The target was the UPF0102 protein EAX62_08710 from Propionibacteriaceae.

Target sequence: MAINQRAAALGVHGEDIAAAHLETLGWRIIERNWRCPAGELDIIAWDEAARAIVFVEVKSRSSTAFGDPLEAITWRKQAKLRELATLWLRVTTPRVRNIRLDAMGVLLPRGGQPEVTHVRGIGA

Starting minibinder: MLSPVEILRNALIRWYRRQVRNYKRIRADPDNPLAALLTPESDEELEERMADILQEMLAIIEEQQ

Modelled complex:
């Protein structure tokens, strides 16, 4: 398996874990891996309690040796996520009043349980 | 060879067609929570709205030449 394939498999596994975590919160998945020419949104979900559409950026790591997964979500990445979310909202025109950007870090240690960190309202 | 503008224009058209298909699929799926959040539209109204968005995005690309 090529290195690029292993990294992609880690990201797919981490995103699956993130989606499952959101469902345990009572959220529902609207869409995953929404793409446009300018980029991609990882998970778009419905937070029923907040009555909000939430755009969730997912970052995965196999260990903390390379830092906390959420440290990879820079100011520039947050600005890009807002730009992409705005385009999705223009295309979809949902009847909602509440929009939020969230981040999820997924730590996938080889010999242990996955660890999920969920930060609500990044850059708010 | 295609120019950068032509490449981006073609990508936007493909993306637009995908969005129309995806929207219709989501609208018809009662298990997708977005279906209940959408304003009812005929297929013609949807395609017209999406075409307006595409046309606006194409105009921006042509402006940057």
């Amino acid at each position: 398996m090529a290195i690029n394939q292993r990294a992609a498999a880690l990201g797919v596994h981490g995103e699956d874990i993130a989606a499952a975590h959101l469902e345990t919160l009572g959220w529902r998945i609207i869409e995953r891996n929404w793409r446009c020419p300018a980029g991609e949104l990882d998970i778009i979900a419905w937070d029923e309690a907040a009555r909000a559409i939430v755009f969730v950026e997912v970052k995965s790591r196999s260990s903390t040796a390379f830092g906390d997964p959420l440290e990879a979500i820079t100011w520039r990445k947050q600005a890009k996520l807002r730009e992409l979310a705005t385009l999705w909202l223009r295309v979809t025109t949902p009847r909602v009043r509440n929009i939020r950007l969230d981040a999820m870090g997924v730590l996938l240690p080889r010999g242990g349980q996955p660890e999920v960190t969920h930060v609500r309202g990044i850059g708010a | 060879m295609l120019s950068p503008v032509e490449i981006l224009r073609n990508a936007l058209i493909r993306w637009y067609r995908r969005q129309v298909r995806n929207y219709k699929r989501i609208r018809a799926d009662p298990d997708n929570p977005l279906a209940a959040l959408l304003t009812p539209e005929s297929d013609e109204e949807l395609e017209e709205r999406m075409a307006d968005i595409l046309q606006e995005m194409l105009a921006i690309i042509e402006e940057q030449q």

Every structure, gain, loss and neutral effect described here was computed rather than measured.

## Candidate 1: Y23M/I60E

Binder Y23, in helix 1, lay against target T92, while I60, in helix 2, had no lasting contact. The candidate was predicted to bind more tightly than the starting design and became the incumbent. M23 reached target V91 as well as T92, and E60 stayed free. Flexible methionine may have fitted this patch better than a rigid ring, although neither substitution was tested alone.

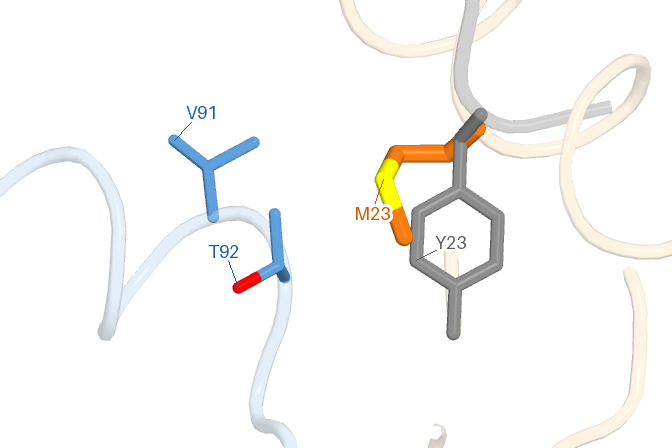
Y23M beside target V91 and T92, with the old side chain gray, the new one orange and target residues blue. Throughout, dashed lines are the polar contacts of just the one model drawn; the description keeps to bonds found in a majority of the models.

## Candidate 2: W15Y/M23H/L38G

W15, in helix 1, covered target W34, C36, P37, L87 and V91 and hydrogen-bonded to the R35 backbone. M23 met target V91 and T92, and loop residue L38 met T92 and R95. This combination scored far below the incumbent. Y15 lost L87, V91 and the hydrogen bond, H23 lost V91, and G38 kept only its backbone bond to R95. Reduced nonpolar packing was the likely cost.

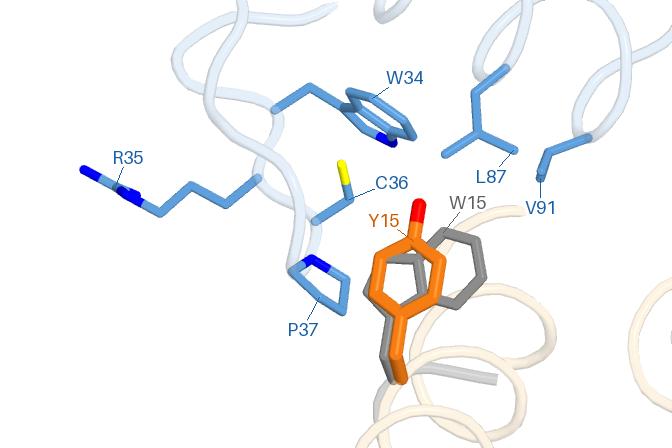
W15Y among target W34, R35, C36, P37, L87 and V91.

## Candidate 3: N32H

N32, in the binder's loop, only grazed target I30. Histidine was predicted to boost binding and was carried forward. H32 touched I30 just as lightly, so the contacts did not explain the gain.

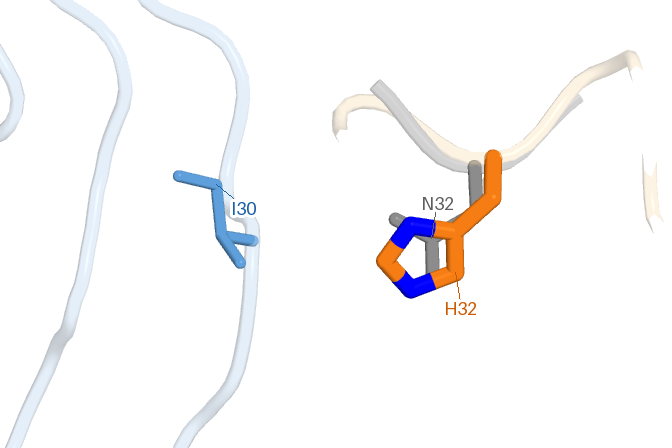
N32H near target I30.

## Candidate 4: L37P/L38Y/M57R

Loop residue L37 rested on target W46 and V96 and paired its backbone with that of R95. L38 brushed target T92 and T93, and M57, in helix 2, contacted L87. The candidate was predicted to bind more weakly. Y38 gained a backbone bond to T93 and R57 a salt bridge to target E83, but the proline lost leucine's packing and backbone pairing. Proline restricts the backbone and lacks an amide hydrogen, which may have suited this site poorly.

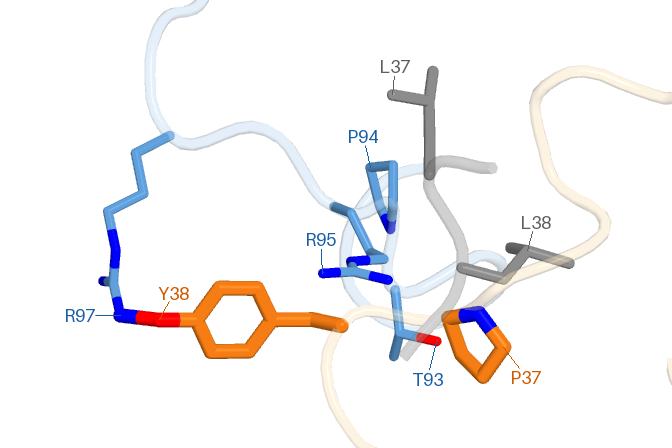
L37P/L38Y near target T93, P94, R95 and R97, with the old binder laid onto the new pose.

## Candidate 5: N22A/L34F/L38I

N22, in helix 1, had no stable partner. In the loop, L34 sat against target I30, W88 and T92, and L38 skimmed T92 and T93. Together the substitutions were predicted to diminish binding. A22 remained free, F34 added target P94, and the I38 backbone bonded to R95. However, binder M23 lost V91 and binder P33 lost R28 and I30, suggesting that the altered loop displaced other contacts.

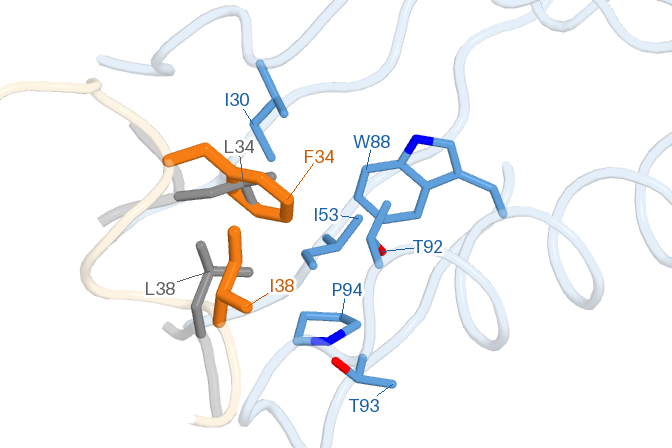
L34F/L38I with target I30, W88, T92, T93 and P94.

## Candidate 6: L37I/M50S

Binder L37 engaged target W46, R95 and V96, while M50, in helix 2, covered V91. The pair scored below the incumbent. I37 kept leucine's contacts and added target I53 and P94, but S50 left the interface and binder M23 also lost V91. Uncovering that valine plausibly outweighed the gains, though the two effects were not separated.

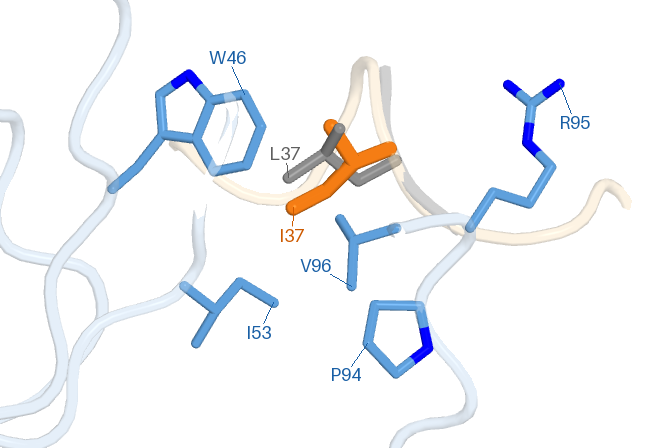
L37I against target W46, I53, P94, R95 and V96.

## Candidate 7: Q19M

Q19, in helix 1, both leaned on target W34 and hydrogen-bonded to it. Predicted binding was essentially unchanged with methionine, and the incumbent stayed. M19 kept the packing without the bond, so a more hydrophobic contact with the indole perhaps compensated.

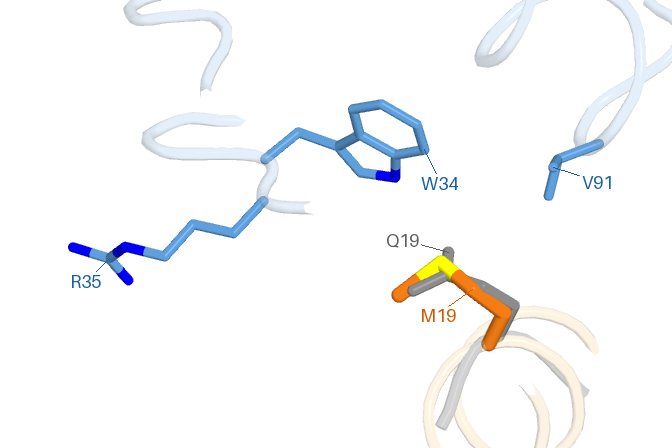
Q19M beside target W34, R35 and V91.

## Candidate 8: I53D

The binder's I53, in helix 2, lay across target R90 and V91. Aspartate scored about level with the incumbent and was not kept. D53 formed a salt bridge with R90 but gave up V91, and binder L12, Q19 and M23 each lost packing. The charge pair apparently only offset those losses.

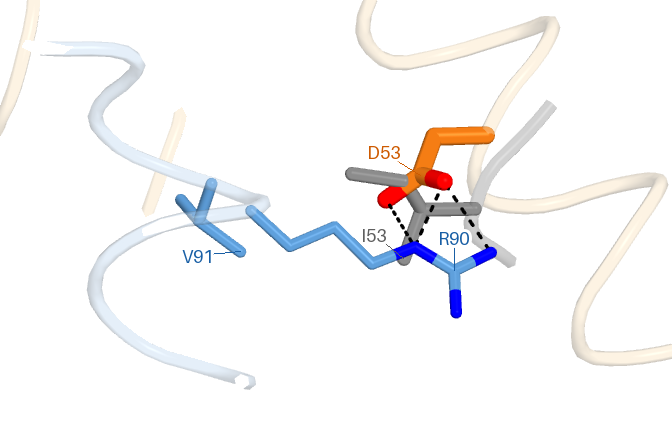
Binder I53D beside target R90 and V91.

## Candidate 9: L8W/R49E

L8, in helix 1, grazed target P37. R49, in helix 2, hydrogen-bonded to the backbone of target R90 and V91 and rested on T93. The candidate was predicted to bind worse. W8 remained peripheral, while E49 lost the backbone bonds. Arginine can donate hydrogen bonds to the carbonyls exposed at the end of a helix and glutamate cannot, which probably contributed.

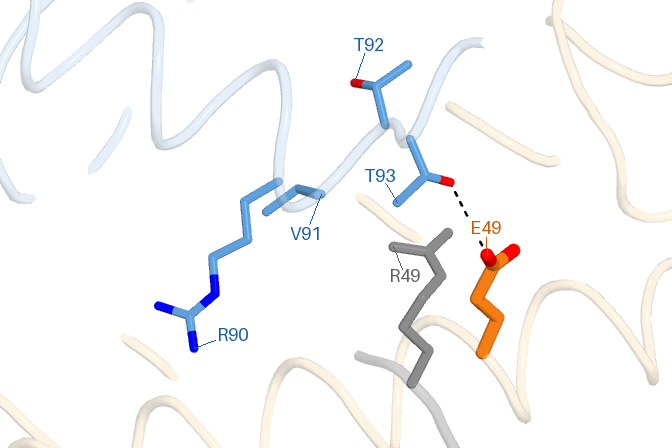
R49E near target R90, V91, T92 and T93.

## Candidate 10: Q19E/R49Q/E56I

Binder Q19 bonded to target W34, R49 held the R90 and V91 backbone, and E56, in helix 2, formed a salt bridge with R90. These substitutions were predicted to diminish binding. E19 kept its bond to W34 but sat near the like charge of target E31, while Q49 and I56 made only glancing contacts. Both repulsion and lost polar interactions could have mattered.

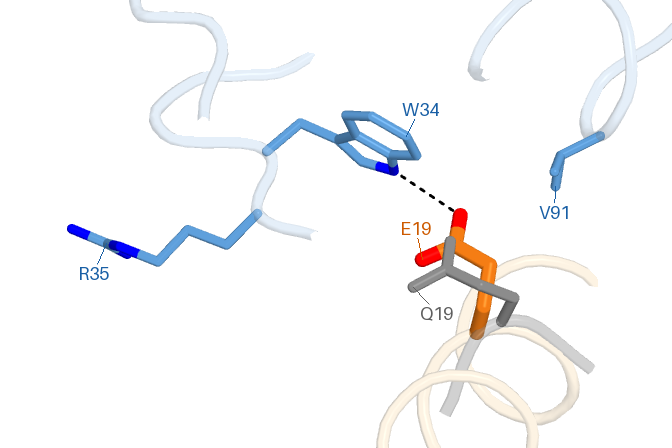
Q19E beside target W34, R35 and V91.

## Candidate 11: R49Q/E56Y

Binder R49 and E56 engaged target R90 through its backbone and side chain, respectively, with R49 also bonding to V91. The candidate was predicted to bind far more weakly. Q49 bonded to target T93 instead, and Y56 lay against R90 with no charge to pair. These neutral residues seemed poor replacements for the charged grip on the target helix.

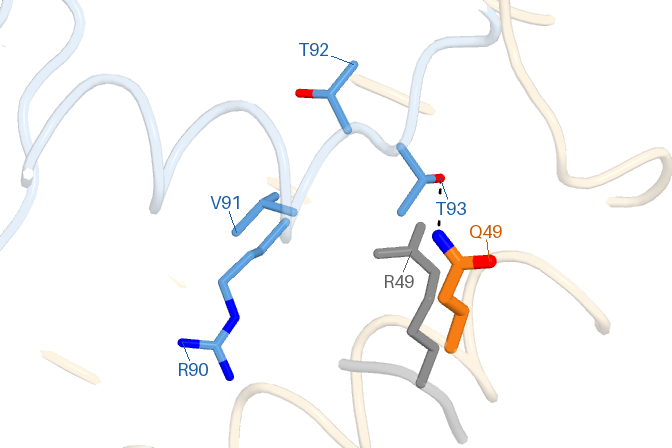
R49Q with target R90, V91, T92 and T93.

## Candidate 12: A11S

A11, in helix 1, made slight contact with target P37. Serine left predicted binding about the same and was not adopted. S11 was equally marginal, consistent with an edge position where a hydroxyl found no partner.

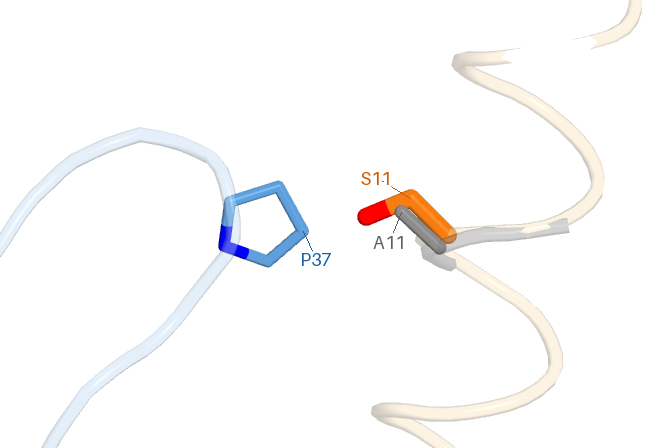
A11S near target P37.

## Candidate 13: W15E/M23G/L37F

Binder W15 spanned the target patch around W34 and L87, M23 covered V91 and T92, and L37 met W46, R95 and V96. This candidate scored far below the incumbent. It could not be placed reliably on the target, so its contacts were unknown. Exchanging large hydrophobic side chains for a charge and a glycine probably removed much of the binding surface.

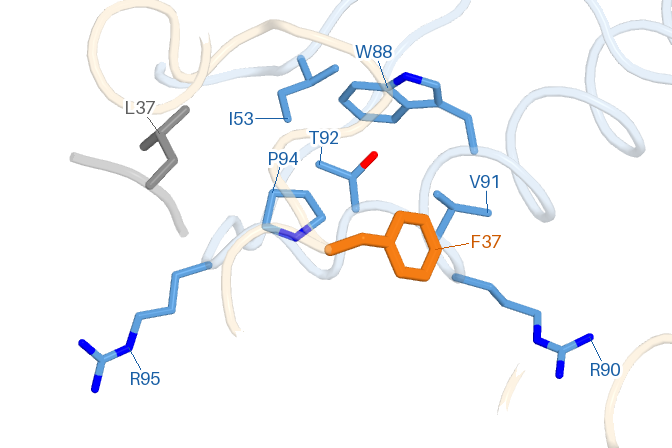
L37F near target I53, W88, P94 and R95, with the variant laid onto the earlier design's pose.

## Candidate 14: L8V/A11V/W15Y

In helix 1, L8 and A11 skimmed target P37, beside the broad patch under W15. The trio was predicted to bind worse. V8 made no lasting contact and V11 remained marginal. Y15 kept target C36, P37 and the R35 bond but lost W34, L87 and V91. As in candidate 2, tyrosine appeared too small to replace tryptophan, although it was never tested alone.

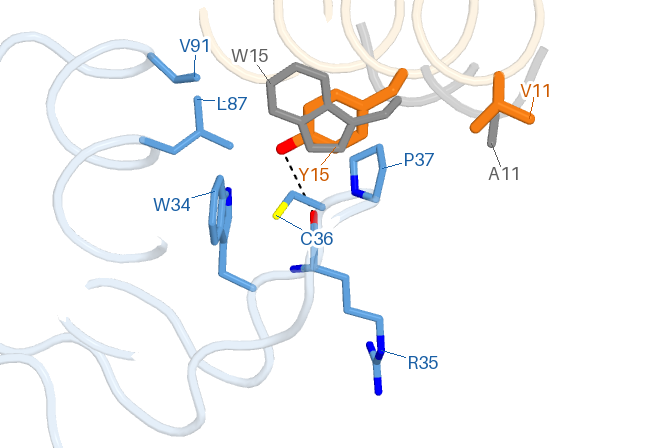
W15Y/A11V among target W34, R35, C36, P37, L87 and V91.

## Candidate 15: V20L/L37G/R49E

V20, in helix 1, had no consistent contact, whereas L37 held the loop to target W46, R95 and V96, and R49 bonded to the R90 and V91 backbone. The substitutions were predicted to diminish binding greatly. No dependable model of the complex emerged. Removing the leucine side chain while reversing the charge at position 49 may have released both the loop and helix 2.

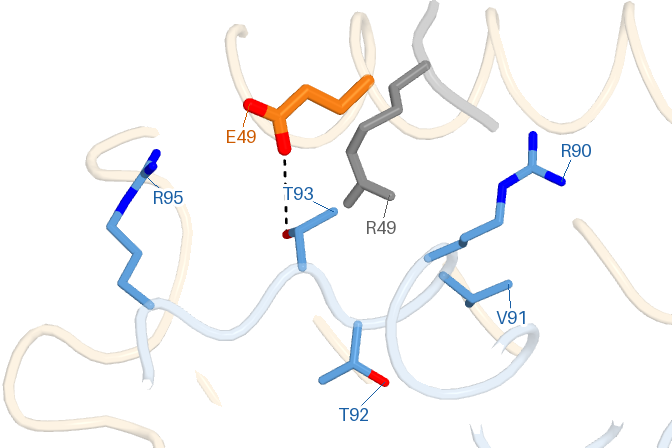
R49E with target R90, V91, T92, T93 and R95.

## Candidate 16: H32W/L38K/M50Y

Binder H32 lightly touched target I30, L38 brushed T92 and T93, and M50 rested on V91. The result was predicted to bind much worse. W32 met T92, K38 grazed T93 and R95, and Y50 kept V91 while bonding to its backbone. Binder Q19 and M23 lost packing against W34 and V91, respectively, but the contacts did not clearly explain so large a drop.

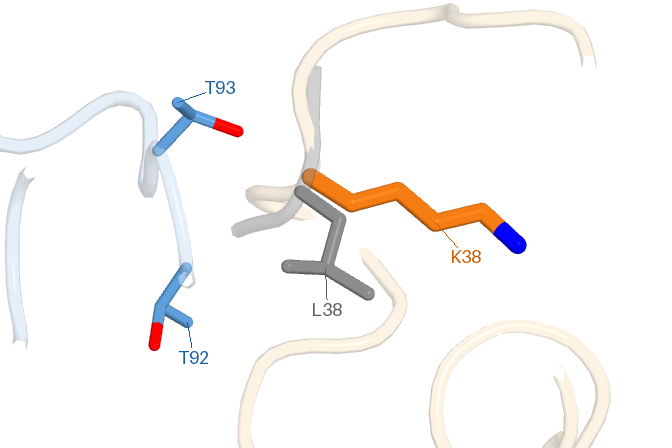
L38K near target T92 and T93.

## Candidate 17: L34F

Loop residue L34 nestled among target I30, W88 and T92. Phenylalanine alone scored below the incumbent. As in candidate 5, F34 kept those contacts and added target P94, while binder M23 lost V91 and binder P33 lost R28. The larger ring likely gained local contact at the expense of the overall fit.

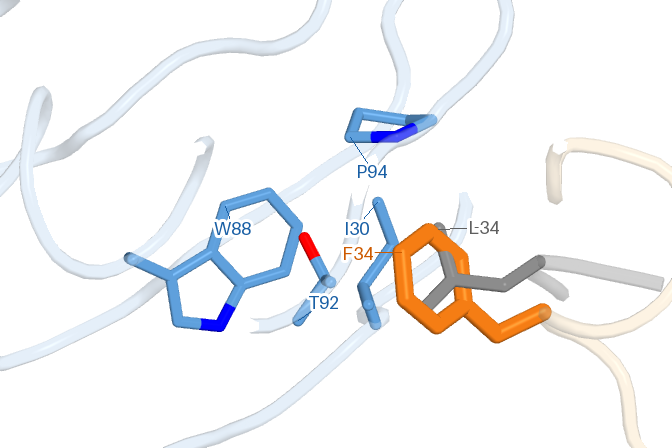
L34F among target I30, W88, T92 and P94.

## Candidate 18: L12P/Q19M/N22K

Along helix 1, L12 contacted target P37, Q19 bonded to W34, and N22 had no regular partner. The candidate was predicted to bind better and became the incumbent. P12 only grazed P37, M19 covered W34 and V91, and K22 formed a salt bridge with target E31. Binder R27 also gained a bond to the T92 backbone, and M57 reached P37. Since Q19M alone had been neutral, the salt bridge was a plausible contributor, but an effect of the proline or of the combination remained possible.

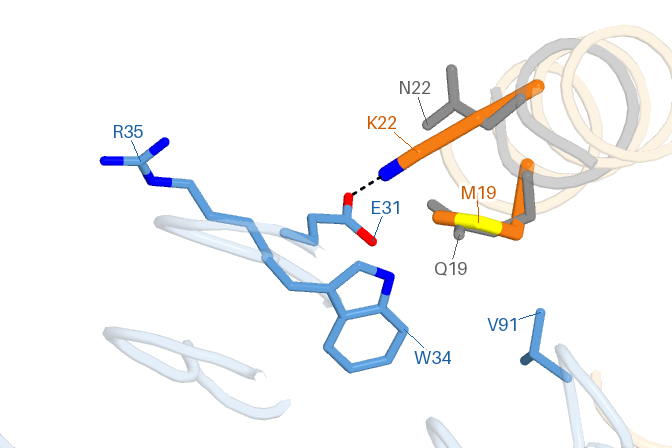
Q19M/N22K beside target E31, W34, R35 and V91.

## What the predictions favored

Candidate 18 was the best overall. It carried L12P/Q19M/N22K/Y23M/N32H/I60E and was predicted to bind far more tightly than the starting design.

Final sequence: MLSPVEILRNAPIRWYRRMVRKMKRIRADPDHPLAALLTPESDEELEERMADILQEMLAEIEEQQ

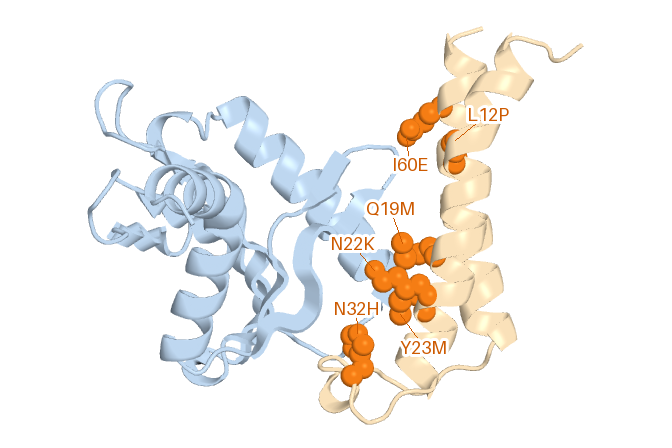
The final complex, with the target pale blue, the binder pale orange and side chains that differ from the start as orange spheres.

The predictions favored hydrophobic cover over target W34, P37, L87 and V91, supplied by tryptophan at binder position 15, methionines at 19, 23, 50 and 57, and isoleucine at 53. In the loop, they favored leucine at 34 against target I30 and W88, and an aliphatic side chain at 37 that preserved backbone pairing with R95. Around these lay complementary polar groups: binder R49 for the backbone of target R90 and V91, E56 for the R90 side chain and, more tentatively, K22 for E31.

The predictions disfavored phenylalanine at 34. With less certain attribution, because the substitutions came in groups, they also disfavored replacing W15, R49, M50 or E56, and placing proline or glycine at 37. Added contacts often failed to help when existing packing on target V91 was lost.